Designing a nanobody against a canid PATE1-like protein

The target is prostate and testis expressed protein 1-like, from the dog family, Canidae. The sequence used here may be one domain of the protein.

Target sequence: MTEIIQCRMCHLQFPGEKCSRGRGFCIATENEVCMTGRIFKKDGTPWLTFMGCLEKCANVDKIKWSIYLVKFRCCRGYDLCNESL

The binder is a nanobody (VHH) of 124 residues. Both chains are numbered sequentially, with no antibody numbering scheme.

Starting nanobody: QVQLVESGGGLVQAGGSLTLSCVASGRSFSTYNMGWFRQAPGKEREFVAAIAWIVGIPNYADSVKGRFTISRDDAKNTVYLQMNSLKPEETAVYYCAAQSRGPIIDSAEWYSYWGQGTQVTVSS

Predicted starting complex, target first:
Amino acid sequence: MTEIIQCRMCHLQFPGEKCSRGRGFCIATENEVCMTGRIFKKDGTPWLTFMGCLEKCANVDKIKWSIYLVKFRCCRGYDLCNESL
Amino acid sequence: QVQLVESGGGLVQAGGSLTLSCVASGRSFSTYNMGWFRQAPGKEREFVAAIAWIVGIPNYADSVKGRFTISRDDAKNTVYLQMNSLKPEETAVYYCAAQSRGPIIDSAEWYSYWGQGTQVTVSS
Repeated sequence: MTEIIQCRMCHLQFPGEKCSRGRGFCIATENEVCMTGRIFKKDGTPWLTFMGCLEKCANVDKIKWSIYLVKFRCCRGYDLCNESL
Repeated sequence: QVQLVESGGGLVQAGGSLTLSCVASGRSFSTYNMGWFRQAPGKEREFVAAIAWIVGIPNYADSVKGRFTISRDDAKNTVYLQMNSLKPEETAVYYCAAQSRGPIIDSAEWYSYWGQGTQVTVSS
């Protein structure tokens, strides 16, 4: 079985800082991908980043959530691919 | 795996209030986006409210903003929906839904776990 990759895990990361909570990695099975989510304030400034493994993932831009905007990216090409997203 | 059990549905007069609860079983409740959806007979399931796992950010459908409040108690593995000023058109089965750290999205297809539903009936 060669369909397993590692993804960066971080529950909470503020701009310009190292991961504040939950830094590690997770194992993405054949049905999962790596992901990075970013939350922006309404004026477009970055606020929060989170990373992990995810079964249902799609690339999305500027989805509104409350007063925030959400960007989501998915990848599966190599170990820890979501760190560069 | 997570199992979701809703409670608190019932009959209420228009203008009244009702609190729904959803208890989750399973590990790591605090890492789940939790949401409420509703489905009236003959209609598609529609988004009502959700609360993101990250920092507890809530989001609401426009039709319920200002009247409904979603909250979570991670110690009790429970999410609540406080519904005030209820209208007859809000009669529906209300479903609790969950997704582990997925996209922060208000669409039902992004939630993997669902409860059995609880009936809310708002009389005129």

The site lies mostly on the target's strands and is rich in nonpolar side chains, including L12, M35, I39, W47, L48, F50, L54, V60, W65, Y68 and F72. Target loops add the polar E55, K56 and S66. Every structure here is generated by a model, and every effect on binding is predicted from those structures rather than measured. Each trial edits the working design, the best nanobody so far, and is compared with it.

Trial 1 makes the edit W110Y in CDR3. The starting nanobody has no reliable placement on the target, so W110 has no contacts to describe. The variant is predicted to bind more tightly and becomes the working design. Y110 makes no consistent contact with the target, so the gain may be indirect, perhaps through the way a smaller ring supports the loop.

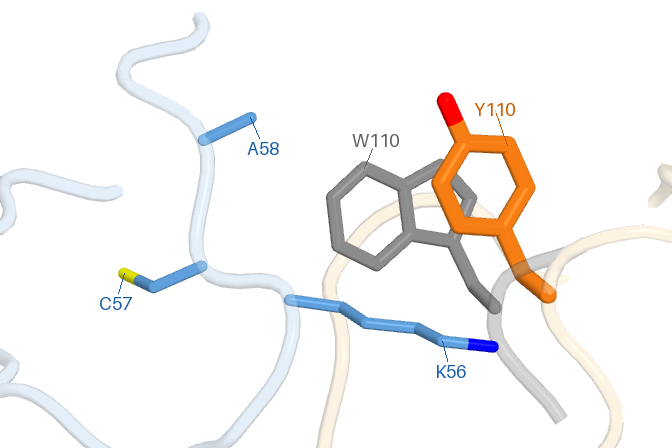
W110Y is shown with target K56, C57 and A58, with the old side chain gray, the new one orange and target residues blue, as in all the close-ups. Each close-up shows one of several predicted models, with close polar atoms joined by dashes; some don't hold up in repeat predictions, and the text doesn't count them.

Trial 2 combines V55A and I57T in CDR2. V55 rests against target W47 and L48, and I57 against target W65 and Y68. Predicted binding is about the same, and neither edit is kept. A55 now meets target W47 and Y68, and T57 lies against target S66. Elsewhere, binder T31 reaches target H11, and binder E109 forms a backbone hydrogen bond with target K56. These additions may offset what the smaller side chains give up.

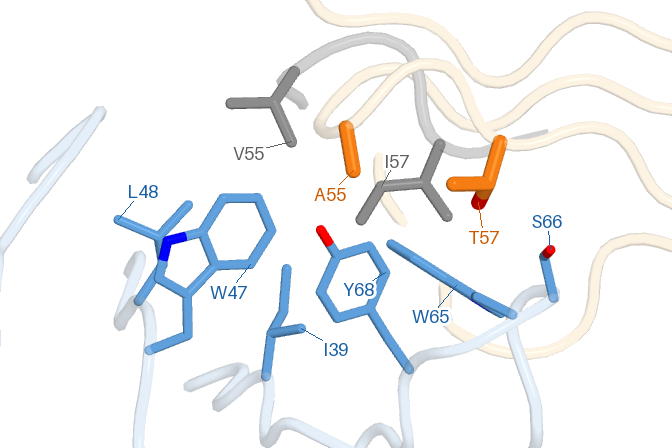
V55A and I57T are shown with target W47, L48, W65, S66 and Y68.

Trial 3 tests P103L in CDR3. The proline sits against target V60 and F72, and its backbone hydrogen-bonds to target W65. This edit is predicted to diminish binding and is dropped. The model can no longer place the nanobody with confidence. Proline restricts the backbone, which probably holds this stretch in a shape suited to both the packing and the hydrogen bond.

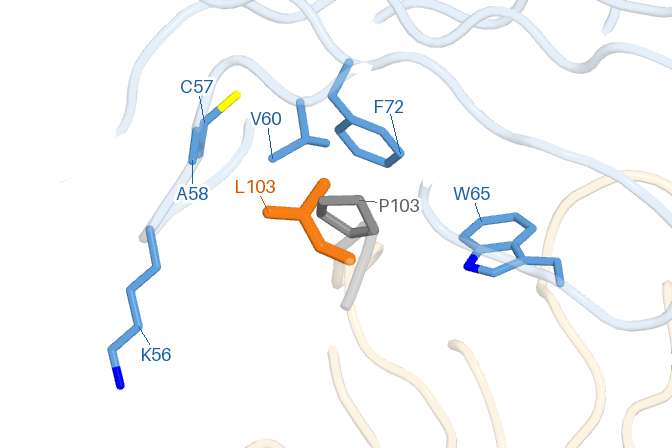
P103L is shown with target V60, W65 and F72.

Trial 4 pairs A52V in CDR2 with G102L in CDR3. A52 contacts target W65, while G102 only grazes target L54, W65 and F72. Together the edits are predicted to boost binding, and both enter the working design. V52 stays against W65, and L102 lies against target L54 and K56. Each adds nonpolar surface that could be buried, but this trial cannot divide the credit between them.

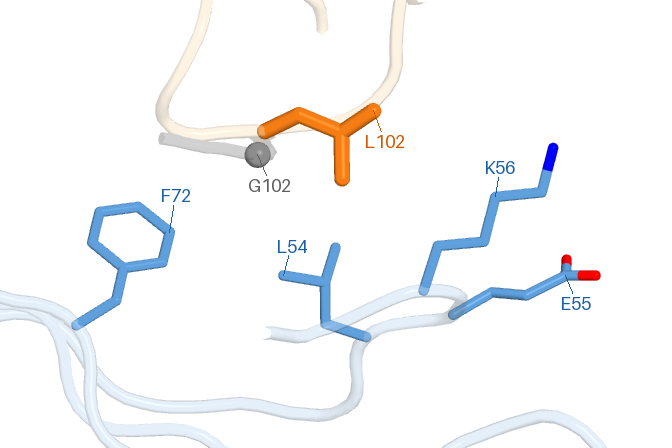
G102L is shown with target L54, E55, K56 and F72.

In trial 5 the edit is R101Q, in CDR3, where the arginine hydrogen-bonds to the backbone of target C53. The nanobody is predicted to bind far more tightly, and Q101 is carried forward. The glutamine gives up that bond and merely brushes target M35, L54 and F72, so new contacts hardly explain the gain. Possibly a long, charged side chain beside this nonpolar patch costs more in lost hydration than its hydrogen bond repays.

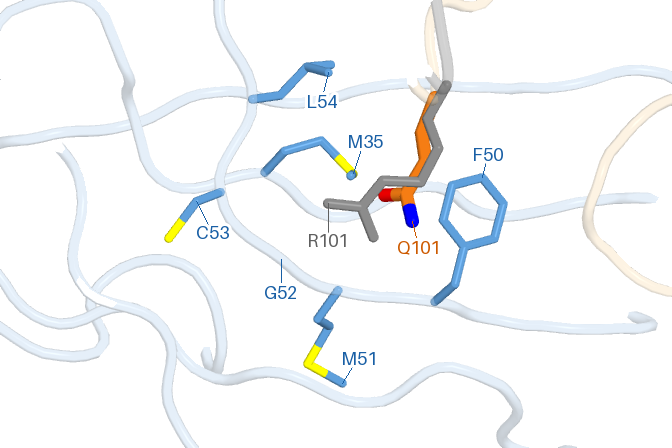
R101Q is shown with target M35, C53 and L54.

Trial 6 introduces S100W and I105R, both in CDR3. S100 lightly touches target L54, and I105 packs against target W65. The pair is predicted to diminish binding sharply and is discarded. No dependable model of the complex emerges. The tryptophan may be too large, or the arginine a poor substitute for a compact nonpolar contact, and either could account for the loss.

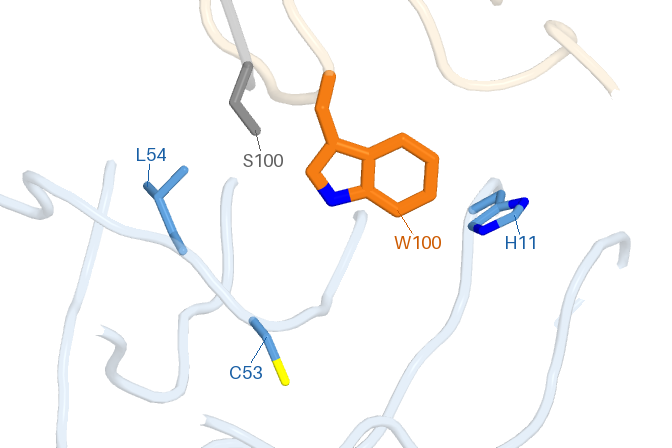
S100W is shown with target H11, C53 and L54.

Trial 7 joins I57Y in CDR2 to I105H in CDR3. Both isoleucines lean on target W65, and I57 also meets target Y68. This variant is predicted to bind much more weakly, so the working design stands. Its position on the target is again uncertain. Replacing two aliphatic neighbors of W65 with more polar rings may spoil the fit around it, though the blame cannot be assigned to either edit.

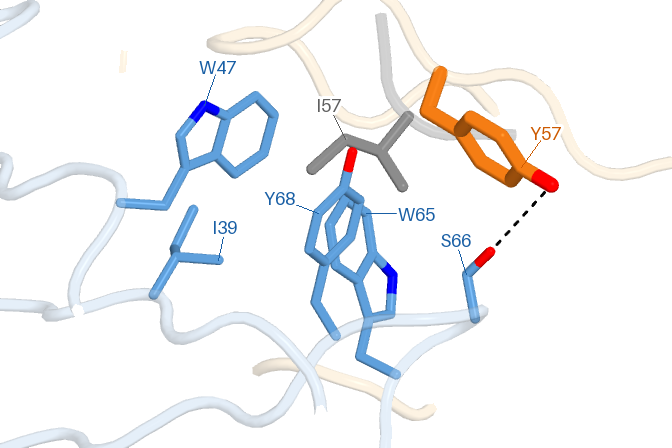
I57Y is shown with target W47, W65, S66 and Y68.

Trial 8 makes I54V in CDR2, where the isoleucine nestles among target L12, I39, L48 and F50. The edit is predicted to diminish binding and is not kept. Of those partners, V54 retains only F50. Valine is one carbon shorter and probably fills this hydrophobic pocket less completely.

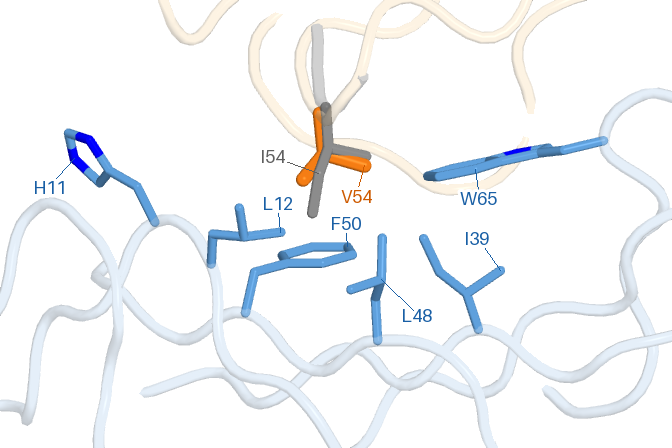
I54V is shown with target L12, I39, L48 and F50.

Trial 9 tries L102F in CDR3. In the current working design, the leucine lies against target L54. With phenylalanine, the nanobody is predicted to bind far more weakly, and the leucine stays. F102 leaves L54 for target K56, which suggests that the broad, rigid ring cannot occupy the leucine's place.

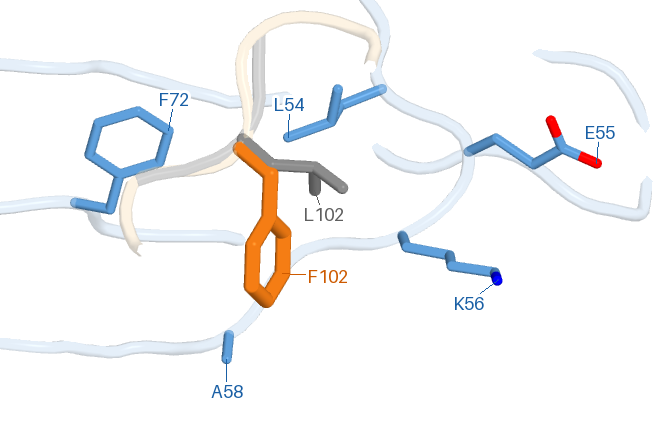
L102F is shown with target L54, E55 and K56.

Trial 10 makes L102I, replacing the same partner of target L54 with its isomer. The edit is predicted to diminish binding greatly and is set aside. I102 only skims target L54, E55, W65 and F72. Isoleucine matches leucine in size but branches closer to the backbone, so shape appears to matter here beyond hydrophobicity.

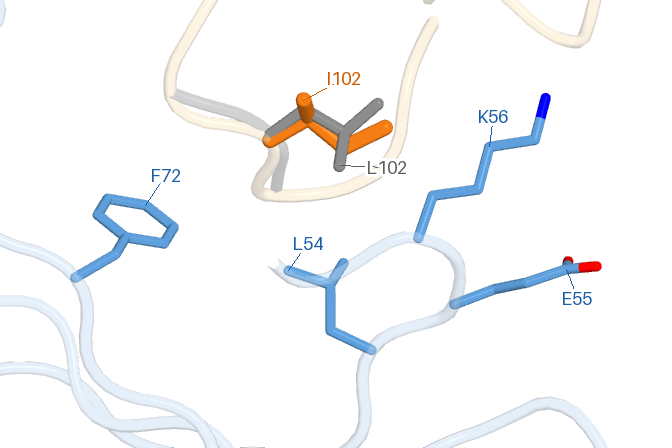
L102I is shown with target L54, E55 and F72.

Trial 11 tests N59W in CDR2. The asparagine contacts target W65 and hydrogen-bonds to the backbone of target S66. The variant is predicted to bind much more weakly and is dropped. W59 spreads across target K64, W65 and S66 but lacks that hydrogen bond. Binder P58 gains a backbone hydrogen bond to S66, and binder I57 reaches target W47. The added contacts apparently cannot replace the fit of a small, polar side chain beside the target's backbone.

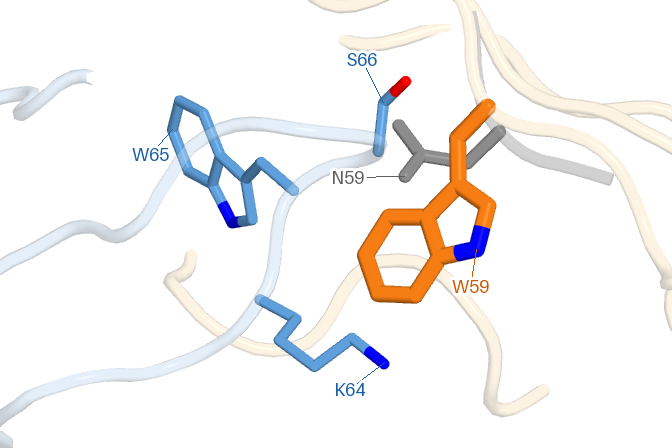
N59W is shown with target K64, W65 and S66.

Trial 12 combines V52F with L102I. V52 rests on target W65, and L102 on target L54. These edits are predicted to diminish binding severely, and neither is kept. Both new residues keep those partners, and binder I57 gains target W47, but binder N59 loses its contact with W65 and its hydrogen bond to target S66. The phenylalanine may crowd N59 away. However, L102I alone already gives a large predicted loss, so the cost of V52F is unknown.

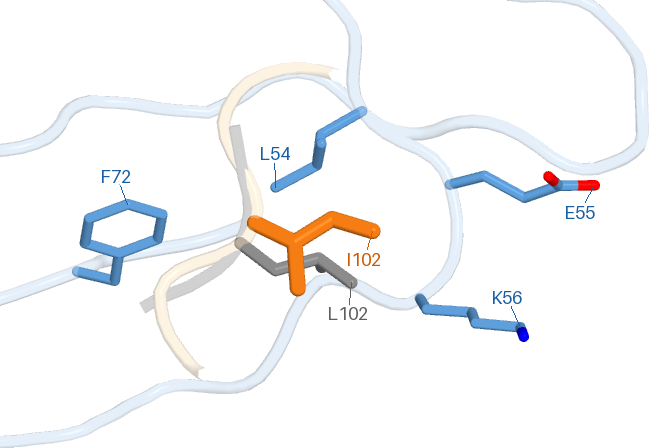
L102I is shown with target L54, E55, K56 and F72.

Trial 13 makes S100I, at the serine that grazes target L54. The nanobody is predicted to bind far more weakly, and the edit is rejected. I100 does pack against L54, and binder Q101 reaches target F50. In CDR2, however, binder W53 loses F50, and binder I54 loses target I39 and L48. Branching near the backbone may shift the nanobody, buying a local contact at the expense of the pocket.

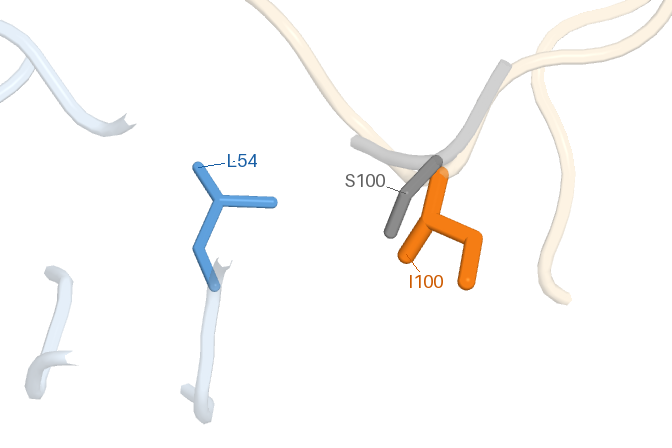
S100I is shown with target L54.

Trial 14 tests P58L in CDR2, where the proline has only a glancing contact with target S66. This edit is predicted to diminish binding markedly and is not adopted. L58 touches S66 just as lightly, but its neighbors change. Binder I54 loses target L12 and I39, and binder V55 loses target W47, which binder I57 picks up. The proline probably serves to shape the loop that presents these side chains.

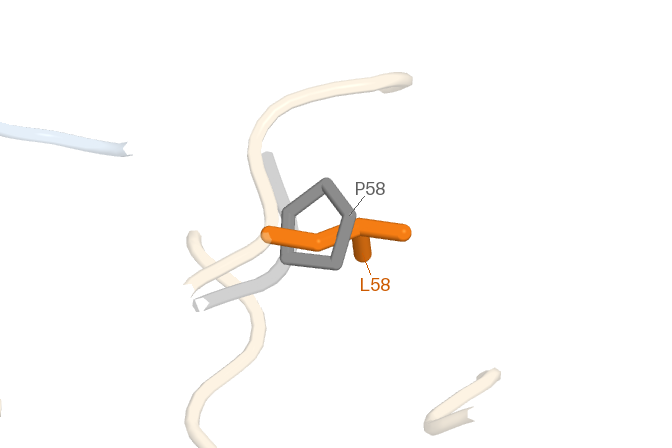
P58L is shown alone, with no target residue close enough to be drawn.

Trial 15 makes S100Y, again at the serine that lightly touches target L54. The edit is predicted to boost binding and joins the working design. Y100 packs against L54, without the CDR2 losses seen with isoleucine. A flat ring on an unbranched first carbon may reach the leucine without moving the nanobody. The larger tryptophan appears only together with I105R, so trial 6 sets no firm size limit.

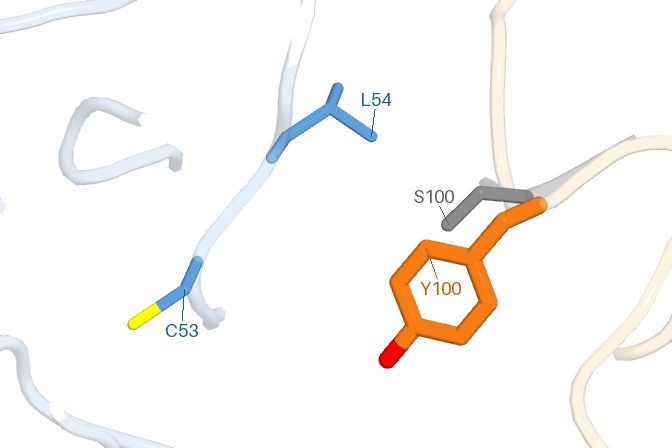
S100Y is shown with target C53 and L54.

Trial 16 pairs I54V with I104Y in CDR3. I54 occupies the pocket of target L12, I39, L48 and F50, while I104 has no lasting target contact. Predicted binding is essentially unchanged, and the working design stays as it is. V54 keeps I39 and F50, and Y104 brushes target A58 and V60. Binder N59 adds packing against target S66, and binder P103 against target I63. These gains may balance the looser pocket, but Y100 is also new since trial 8, so I104Y cannot be credited alone.

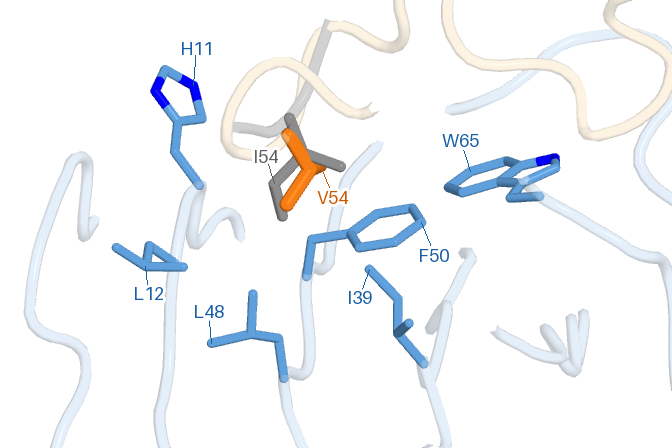
I54V is shown with target L12, I39, L48 and F50.

Trial 17 makes V52S, at the valine lying against target W65. The variant is predicted to bind much more weakly and is discarded. S52 still contacts W65, but binder I54 loses target L12. A small, polar side chain probably covers the tryptophan poorly and may give the rest of CDR2 less support.

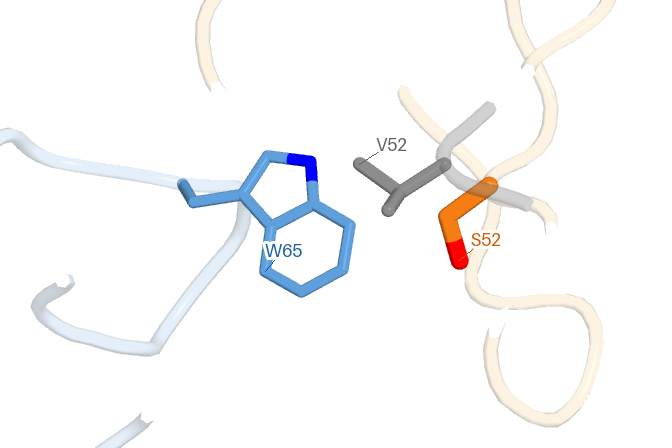
V52S is shown with target W65.

Trial 18 tests L102W, at the leucine that rests on target L54. Tryptophan is predicted to diminish binding greatly, so L102 remains. W102 lies against target K56 and C57 instead of L54. Like phenylalanine, it seems too bulky for the leucine's place.

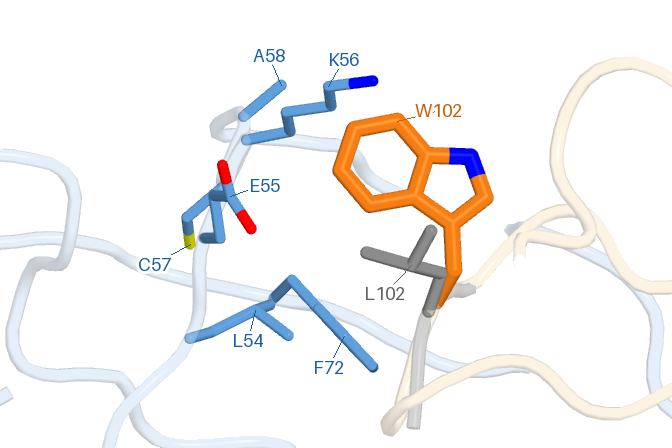
L102W is shown with target L54, K56 and C57.

The best design overall is the one from trial 15, carrying A52V, S100Y, R101Q, G102L and W110Y. It is predicted to bind far more tightly than the starting nanobody, and its interface is modelled with confidence.

Final nanobody: QVQLVESGGGLVQAGGSLTLSCVASGRSFSTYNMGWFRQAPGKEREFVAAIVWIVGIPNYADSVKGRFTISRDDAKNTVYLQMNSLKPEETAVYYCAAQYQLPIIDSAEYYSYWGQGTQVTVSS

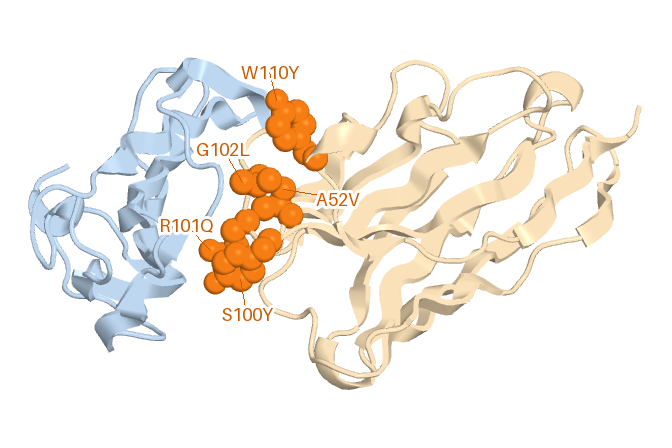
The whole final complex is shown with the target pale blue, the binder pale orange and the side chains that differ from the start as orange spheres.

For this target, the predictions favor a largely nonpolar interface carried by CDR2 and CDR3. Binder V52, I57, N59 and I105 gather around target W65, with a nonpolar valine preferred to serine at 52 and a small hydrogen-bonding amide at 59 to reach the backbone of target S66. Binder I54 fills the pocket of target L12, I39, L48 and F50, while the aromatic W53 covers target H11 and F50. Binder V55 and I57 meet target W47, although smaller residues are tolerated there as a pair. Target L54 is best served by tyrosine at binder position 100 and leucine at 102, with neutral glutamine between them. Binder P103 lies on target V60 and F72 and hydrogen-bonds to W65, and tyrosine is favored over tryptophan at 110 without a steady contact.

The predictions weigh against replacing the binder's prolines at 58 and 103 with leucine, and against tryptophan at 59, arginine at 101, isoleucine at 100 or 102, and aromatic rings at 102. Polar replacements for I105 are suspect, though tested only alongside other edits. Throughout, the models favor side chains that fit their own patch while leaving the CDR2 packing intact.